Researcher: The target is an endonuclease domain-containing protein from an unclassified Mesoflavibacter, possibly just one domain of it. The binder is a nanobody, numbered sequentially along its chain.

Target sequence: MYRKRIHSKTELKGLRAELRQSLTPAEAFLWSHLKAKQFHDLRFNRQHSIGYYIVDFYCAKLKLIIELDGEVHNNAVQAEKDQLRTNYLNSLGYTVIRFENKMVFDNLTSVFRSLEEYIS

Starting nanobody: QVQLQESGGGLVQPGGSLRLSCSASGSISGMFSMGWYRQALGKQRELVANILSSGSTSYIDSVKGRFTISRDNAKNMVYLQMNSLKPEDTAVYFCNAFVLNAENPDLSELYWGQGTQVTVSS

The two are predicted to dock like this:
């Protein structure tokens, strides 16, 4: 039995399809560099379901989640939601790394160096 | 299908200059971004400079003030002017284009040139 805030399996499939149609330019750009094991022979998935949430990018081998954010928000409600999301994903054993969309275009090398810290 | 062709690489002494050129088989005015990447022997390919369709440019710290990226939409060309070259700049340089598909972002594509060697001899 799922809670109201928990997506059913069918809802998650529909939402993933809808999210594919609305990807940001930054998400599309980062994906073009990660797909097909281009980055350290690691398999990434995008728009992937993990528990209650759909995450931007996910690497199972590293238990690493990558999230792209458009802007820093000074919104206490949004900050609380982000923390609840992170706490939940952490409790499942995942590490969450967030980057601003601007960083992906401006300093992709720094994005990759941050990810490399999780490659043993 | 977009094909990219680099030219202008070569051997240069430290402190020298080179200008890399990249020609595209299609119009670059519709490309969301174009960039120059480099790969030194035994290292990962890294973004060096990027230019967006808006005209906004960005550079990694190690080349700021020395390298300038530009694009000429009428000629379908992107350039990398490299001044004050250092041995650390020795690498194969690749032109790159990112074509965003606004109607279906999953169809967005990244295109690469074949690369051109830049060697800065000490």
């Amino acid at each position: 039995m799922y809670r109201k805030r928990i997506h059913s399996k069918t809802e998650l499939k529909g939402l993933r399809a809808e999210l594919r149609q609305s990807l940001t330019p930054a998400e599309a750009f980062l994906w073009s560099h990660l797909k097909a094991k281009q980055f350290h022979d690691l398999r990434f998935n995008r728009q992937h379901s993990i528990g209650y949430y759909i995450v931007d990018f996910y690497c199972a081998k590293l238990k690493l989640i990558i999230e792209l954010d458009g802007e820093v928000h000074n919104n206490a409600v949004q900050a609380e939601k982000d923390q609840l999301r992170t706490n939940y994903l952490n409790s499942l054993g995942y590490t969450v790394i967030r980057f601003e969309n601007k960083m992906v275009f401006d300093n992709l090398t720094s994005v990759f160096r941050s990810l490399e810290e999780y490659i043993s | 299908q977009v094909q990219l062709q680099e030219s202008g690489g070569g051997l240069v002494q430290p402190g020298g200059s080179l200008r890399l050129s990249c020609s595209a088989s299609g119009s670059i005015s519709g490309m969301f971004s174009m960039g120059w990447y480099r790969q030194a022997l035994g290292k990962q390919r890294e973004l060096v400079a990027n230019i967006l369709s808006s005209g906004s440019t960005s550079y990694i710290d190690s080349v700021k003030g020395r390298f300038t990226i530009s694009r000429d939409n009428a000629k379908n060309m992107v350039y990398l002017q490299m001044n004050s070259l250092k041995p650390e700049d020795t690498a194969v340089y690749f032109c790159n284009a990112f074509v965003l598909n606004a109607e279906n972002p999953d169809l967005s594509e990244l295109y690469w040139g074949q690369g051109t060697q830049v060697t800065v001899s000490s």

What does the site look like?

Modeller: It spans two helical regions of the target, one bearing Phe29 and His33, the other Phe105 and Thr109, plus neighbouring loops. The structures and binding outcomes here are all computed, not measured.

Researcher: After Ser58Arg, does the binder bind more or less avidly?

Modeller: Far less avidly, the prediction says. Ser58, in CDR2, rests against target Asp106. Arginine might seem a natural partner for that acid, but no credible complex emerges, perhaps because the long side chain lacks room.

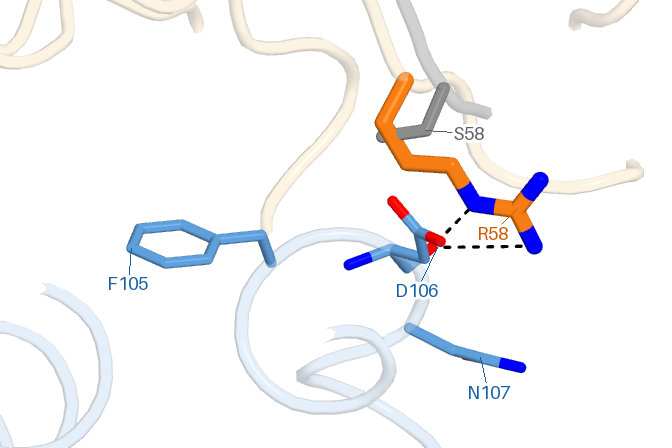
Ser58Arg near target Phe105, Asp106 and Asn107, with the old side chain gray, the new one orange and target residues blue. Only one of the repeated predictions is pictured each time, with dashes for its possible hydrogen bonds; the description keeps to bonds found in a majority of the models.

Researcher: With Leu110Phe, would the binder hold on more firmly?

Modeller: No, it is predicted to hold much less firmly. Leu110, in CDR3, nestles against target Phe29, Ser32 and His33. With phenylalanine the binder finds no reliable placement, suggesting that a rigid ring fits poorly here.

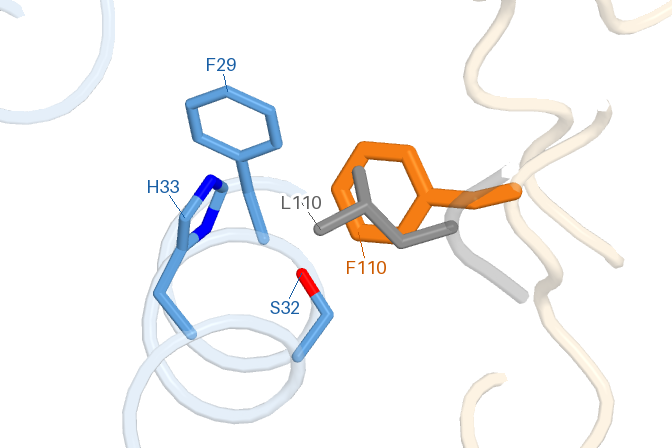
Leu110Phe beside target Phe29, Ser32 and His33.

Researcher: True or false: Ser53Glu outperforms the reference, our best design so far.

Modeller: True, as modelled, and it becomes the reference. Neither residue at this CDR2 position keeps steady contact with the target, so the effect looks indirect. The pose shifts: binder Ser33 meets target Phe29, and binder Leu47 trades its backbone hydrogen bond to target Thr109 for packing against Thr109 and Phe112. Binder Phe32 leaves target Pro25, and binder Glu46 leaves Thr109.

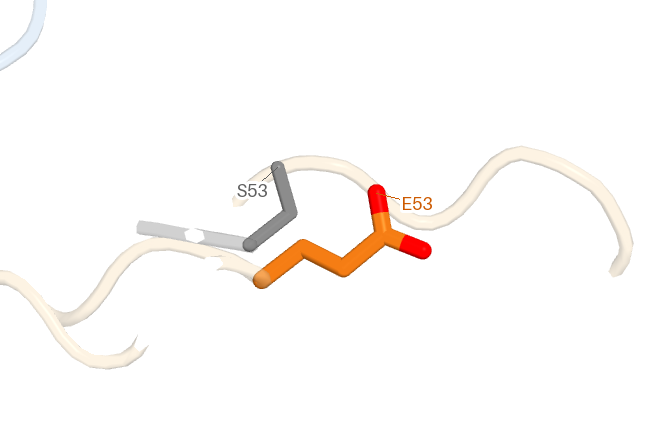
Ser53Glu, with the old binder laid onto the new pose and no target residue close enough to draw.

Researcher: Is Ser33Asp harmful or helpful to the complex?

Modeller: Very harmful, by prediction. Binder Ser33, in CDR1, now lies against target Phe29, and aspartate leaves the docking uncertain. Pressing a charge against that nonpolar ring probably strips away its water without offering a partner.

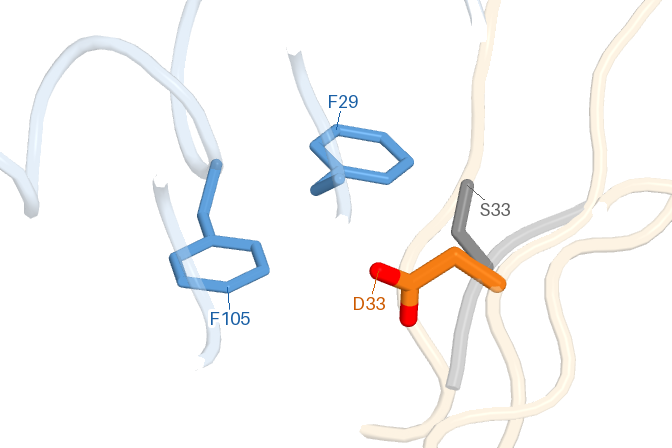
Ser33Asp near target Phe29 and Phe105.

Researcher: Does Ser56Pro+Ser108Trp raise or lower avidity?

Modeller: Predicted binding drops sharply. Ser56 in CDR2 only grazes target Asp106, and Ser108 in CDR3 only grazes target Ala28. The variant has no dependable pose. Proline could strain its loop or tryptophan could crowd the interface, but their effects cannot be separated.

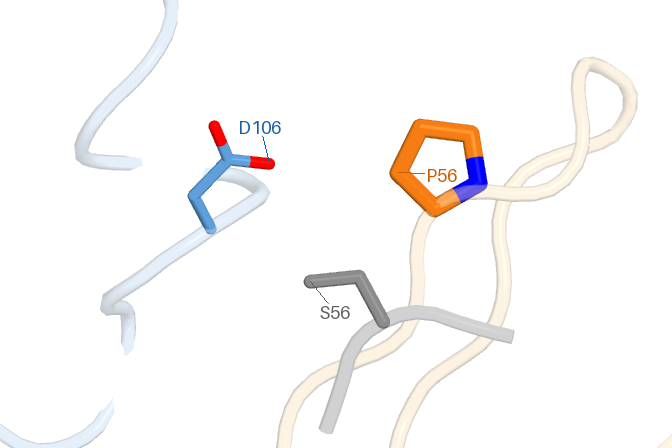
Ser56Pro next to target Asp106.

Researcher: Would Leu100Met+Asp106Ala give a firmer hold?

Modeller: Yes, a firmer one is predicted, and both CDR3 mutations join the reference. Met100 touches target Pro25 as leucine does. Binder Ala106 keeps the contact with target Leu23 but gives up the salt bridge to target Arg46, while binder Trp112 gains a hydrogen bond to target Gln38. That salt bridge seems dispensable, though neither mutation can take the credit alone.

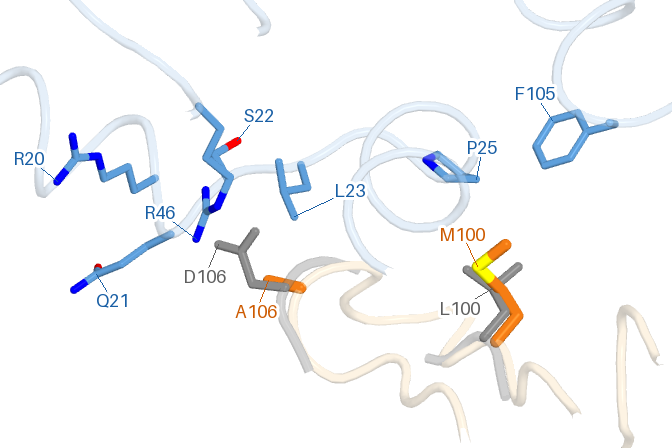
Leu100Met+Asp106Ala, with target residues including Leu23, Pro25 and Arg46.

Researcher: True or false: Ala106Ile beats the reference.

Modeller: False, the two are predicted to tie, so alanine stays. Isoleucine retains target Leu23 and also reaches target Gln21. This spot may be open enough to accept extra bulk without rewarding it.

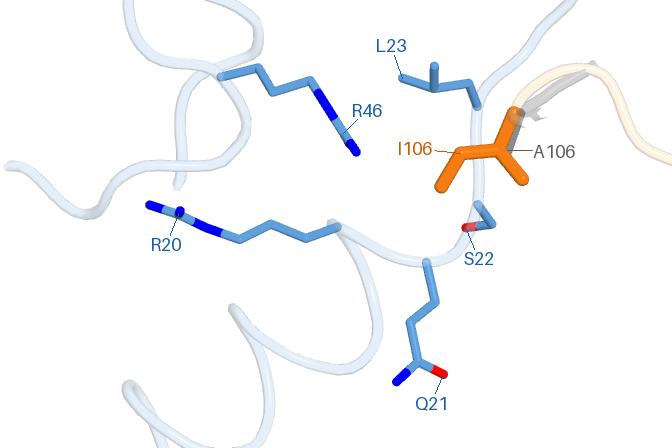
Ala106Ile near target Gln21, Leu23 and Arg46.

Researcher: Does Leu110His harm or help?

Modeller: It does great harm to the modelled complex. Binder Leu110 sits against target Ser32 and His33, and with histidine no convincing arrangement appears. Like phenylalanine, it replaces a branched aliphatic group with a flat ring, so shape may be the shared problem.

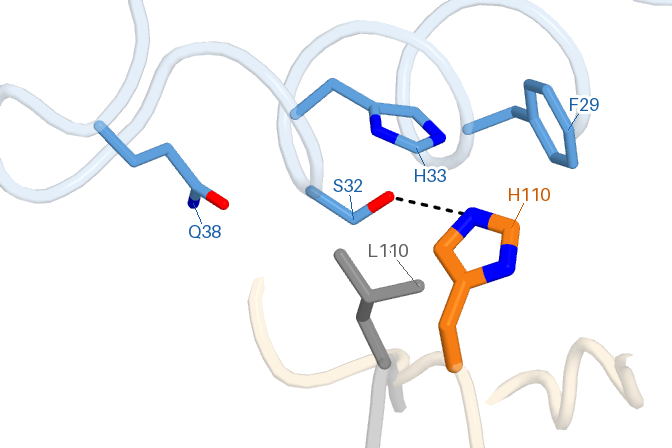
Leu110His beside target Phe29, Ser32, His33 and Gln38.

Researcher: After Phe98Asp+Asn104Trp, is binding stronger or weaker?

Modeller: Much weaker, the prediction suggests. In CDR3, Phe98 covers target Ala28, Phe29 and Ser32, while Asn104 just brushes target Gln21. The variant cannot be placed with confidence. A charge on that largely nonpolar patch is a plausible cause, but the tryptophan could also be responsible.

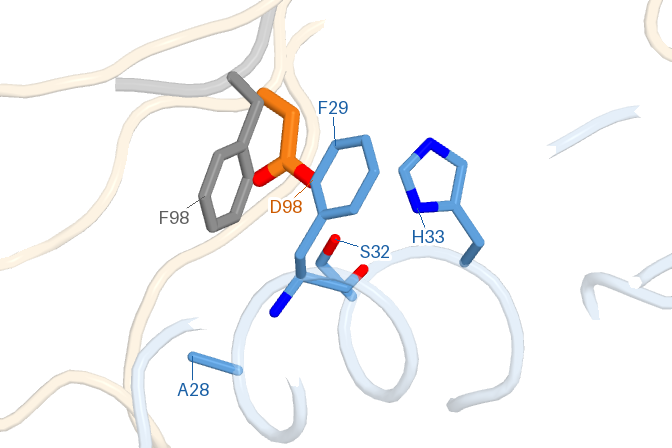
Phe98Asp near target Ala28, Phe29, Ser32 and His33, with the variant laid onto the earlier design's pose.

Researcher: Would the binder grip more firmly with Phe98Leu?

Modeller: No, its predicted grip is far weaker. Leucine keeps target Ala28 and Phe29, loses Ser32 and reaches Pro25 and Phe105 as the pose shifts. New contacts form elsewhere too, but binder Ser33, Gln44 and Leu47 part from target Phe29, His40 and Leu108, respectively. Leucine seems to favor a poorer overall seating, despite being a conservative replacement.

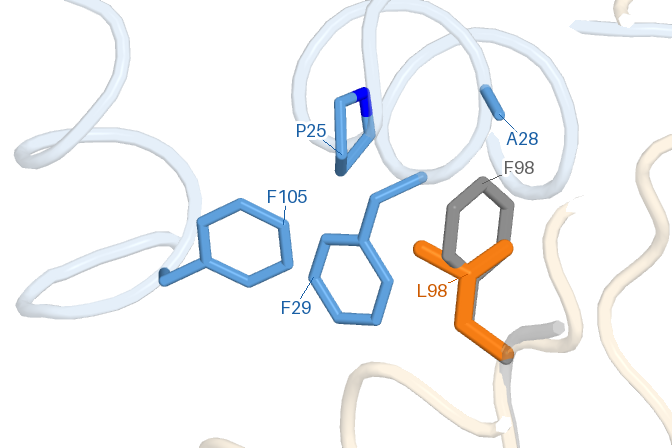
Phe98Leu near target Pro25, Ala28, Phe29 and Phe105, with the old binder laid onto the new pose.

Researcher: True or false: Pro105Leu outperforms the reference.

Modeller: False, they come out about level in prediction, and proline stays. Either residue at this CDR3 position lies along target Leu23, Thr24 and Pro25, so proline's rigidity appears unnecessary. Binder Tyr37 loses its hydrogen bond to target His33, and binder Ala106 leaves Leu23, without evident cost.

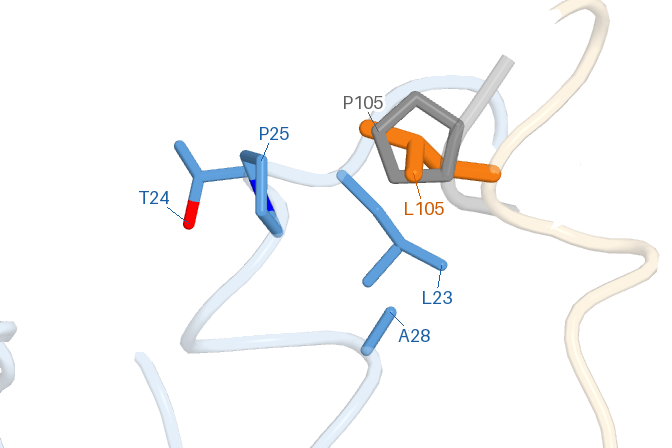
Pro105Leu alongside target Leu23, Thr24, Pro25 and Ala28.

Researcher: Is Phe98Ala harmful or helpful?

Modeller: Neither; it is predicted to be roughly neutral, and the reference keeps Phe98. Alanine touches only target Phe29, but binder Met100 moves from target Pro25 onto Ala28 and Phe29, and the backbone of binder Ser108 hydrogen-bonds to target Lys35. These gains may offset the missing ring and other losses, including binder Tyr37's hydrogen bond. Perhaps alanine leaves room for methionine to fill in where leucine does not.

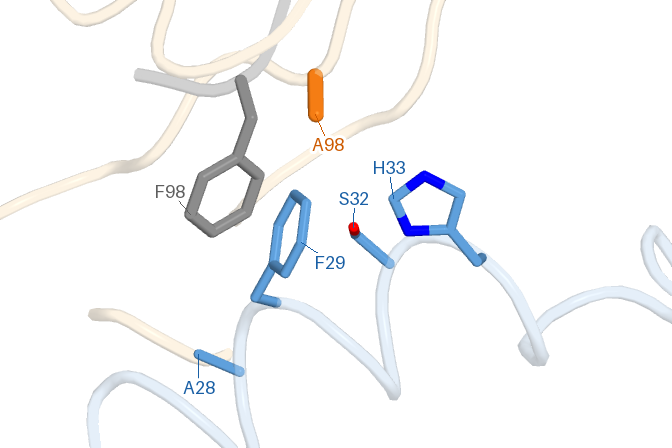
Phe98Ala near target Ala28, Phe29, Ser32 and His33.

Researcher: With Tyr59Arg+Phe98Leu, does the binder bind more or less avidly?

Modeller: Far less avidly, as computed. The backbone of Tyr59, in CDR2, hydrogen-bonds to target Thr109, whereas Arg59 makes no lasting contact. Leu98 again reaches target Pro25 and Phe105 in a shifted pose. Since Phe98Leu alone causes a large decline, it could account for this one, leaving arginine's own effect unclear.

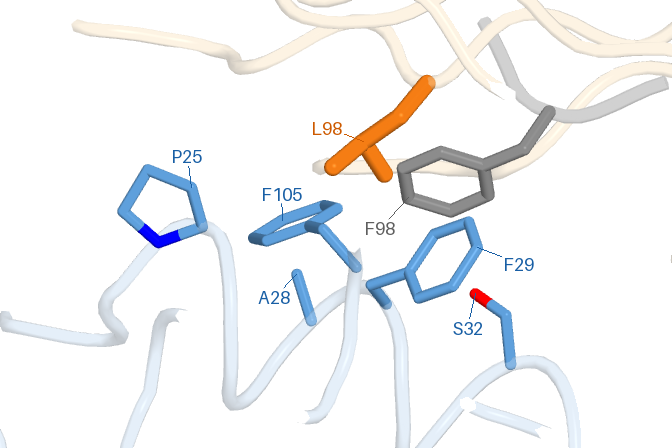
Phe98Leu among target Pro25, Ala28, Phe29, Ser32 and Phe105.

Researcher: Would Ser56Asn+Ser108Arg tighten the hold?

Modeller: No, the predicted hold is much looser. The two serines only skim target Asp106 and Ala28, yet replacing them again leaves no trustworthy pose. Both variants at this pair enlarge binder position 108, which hints at limited room, but neither isolates it from position 56.

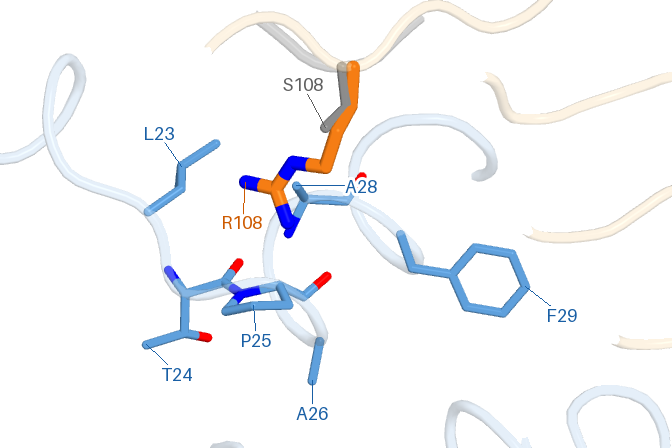
Ser108Arg near target Leu23, Pro25, Ala28 and Phe29, with the variant laid onto the earlier design's pose.

Researcher: True or false: Leu110Phe improves on the current reference.

Modeller: False, it is predicted to fall far short. This time there is a defined pose, with phenylalanine touching target Ser32 and His33 just as leucine does. The contacts do not explain the loss, although it agrees with the earlier results for rings here.

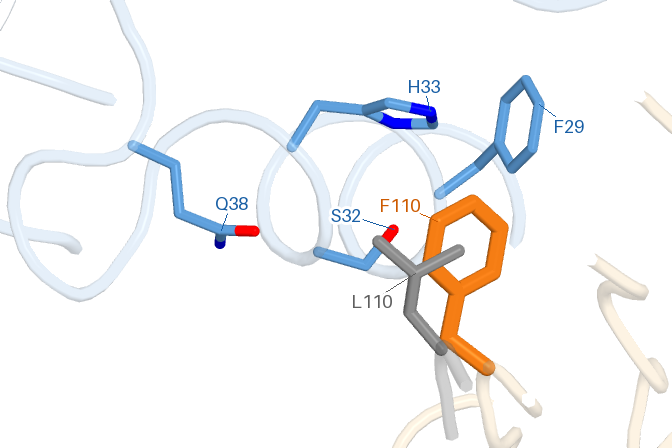
Leu110Phe beside target Phe29, Ser32, His33 and Gln38.

Researcher: Is Ser58Asp harmful or helpful?

Modeller: Helpful, according to the prediction, and it is carried forward. In the reference, Ser58 touches target Asn107 and Thr109. Aspartate keeps these, adds target Asp106, and hydrogen-bonds to the backbone of target Leu108 and Thr109 and to the Thr109 side chain. Binder Tyr59 loses its backbone bond to Thr109. A short carboxylate suits exposed backbone NH groups near the start of a helix, which arginine cannot satisfy. That may outweigh having another acid nearby.

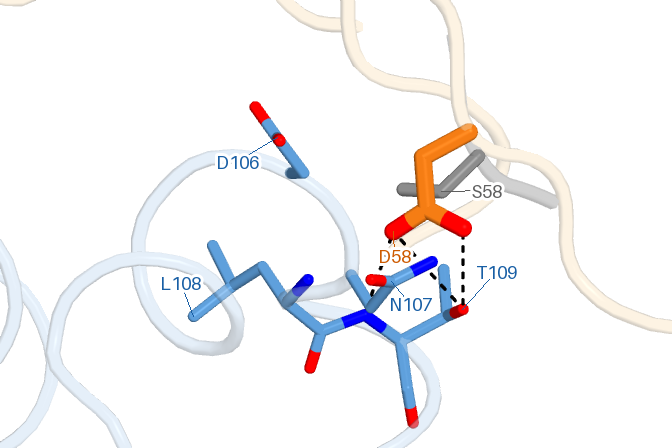
Ser58Asp beside target Asp106, Asn107, Leu108 and Thr109.

Researcher: Which design is best overall?

Modeller: That last variant, carrying Ser53Glu+Ser58Asp+Leu100Met+Asp106Ala. Its interface is confidently modelled, and its predicted binding is far better than the starting nanobody's.

Final sequence: QVQLQESGGGLVQPGGSLRLSCSASGSISGMFSMGWYRQALGKQRELVANILESGSTDYIDSVKGRFTISRDNAKNMVYLQMNSLKPEDTAVYFCNAFVMNAENPALSELYWGQGTQVTVSS

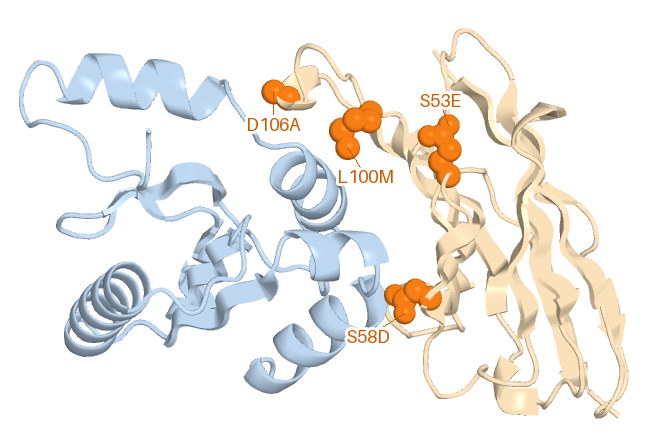
The final complex, with the target pale blue, the binder pale orange and side chains that differ from the start shown as orange spheres.

Researcher: So what does this target want from a binder?

Modeller: The predictions favor mostly nonpolar coverage with well-placed hydrogen bonds. Binder Asp58 supplies a short acceptor for target Leu108 and Thr109, beside hydrophobic contacts from binder Phe32, Leu47 and Leu52. Binder Ser33, Phe98 and Leu110 cover the target helix around Phe29, while Met100, Pro105 and Ala106 cover the target stretch from Leu23 to Pro25. Framework Tyr37 and Trp112 hydrogen-bond to target His33 and Gln38, and binder Glu53 appears to help indirectly.

On the binder, they favor leucine at 110, a small neutral residue at 33, and phenylalanine or alanine at 98. Positions 105 and 106 tolerate larger aliphatic groups without gain. They disfavor rings at 110, arginine at 58, aspartate at 33, leucine at 98, and replacing the serines at 56 and 108 together with larger residues.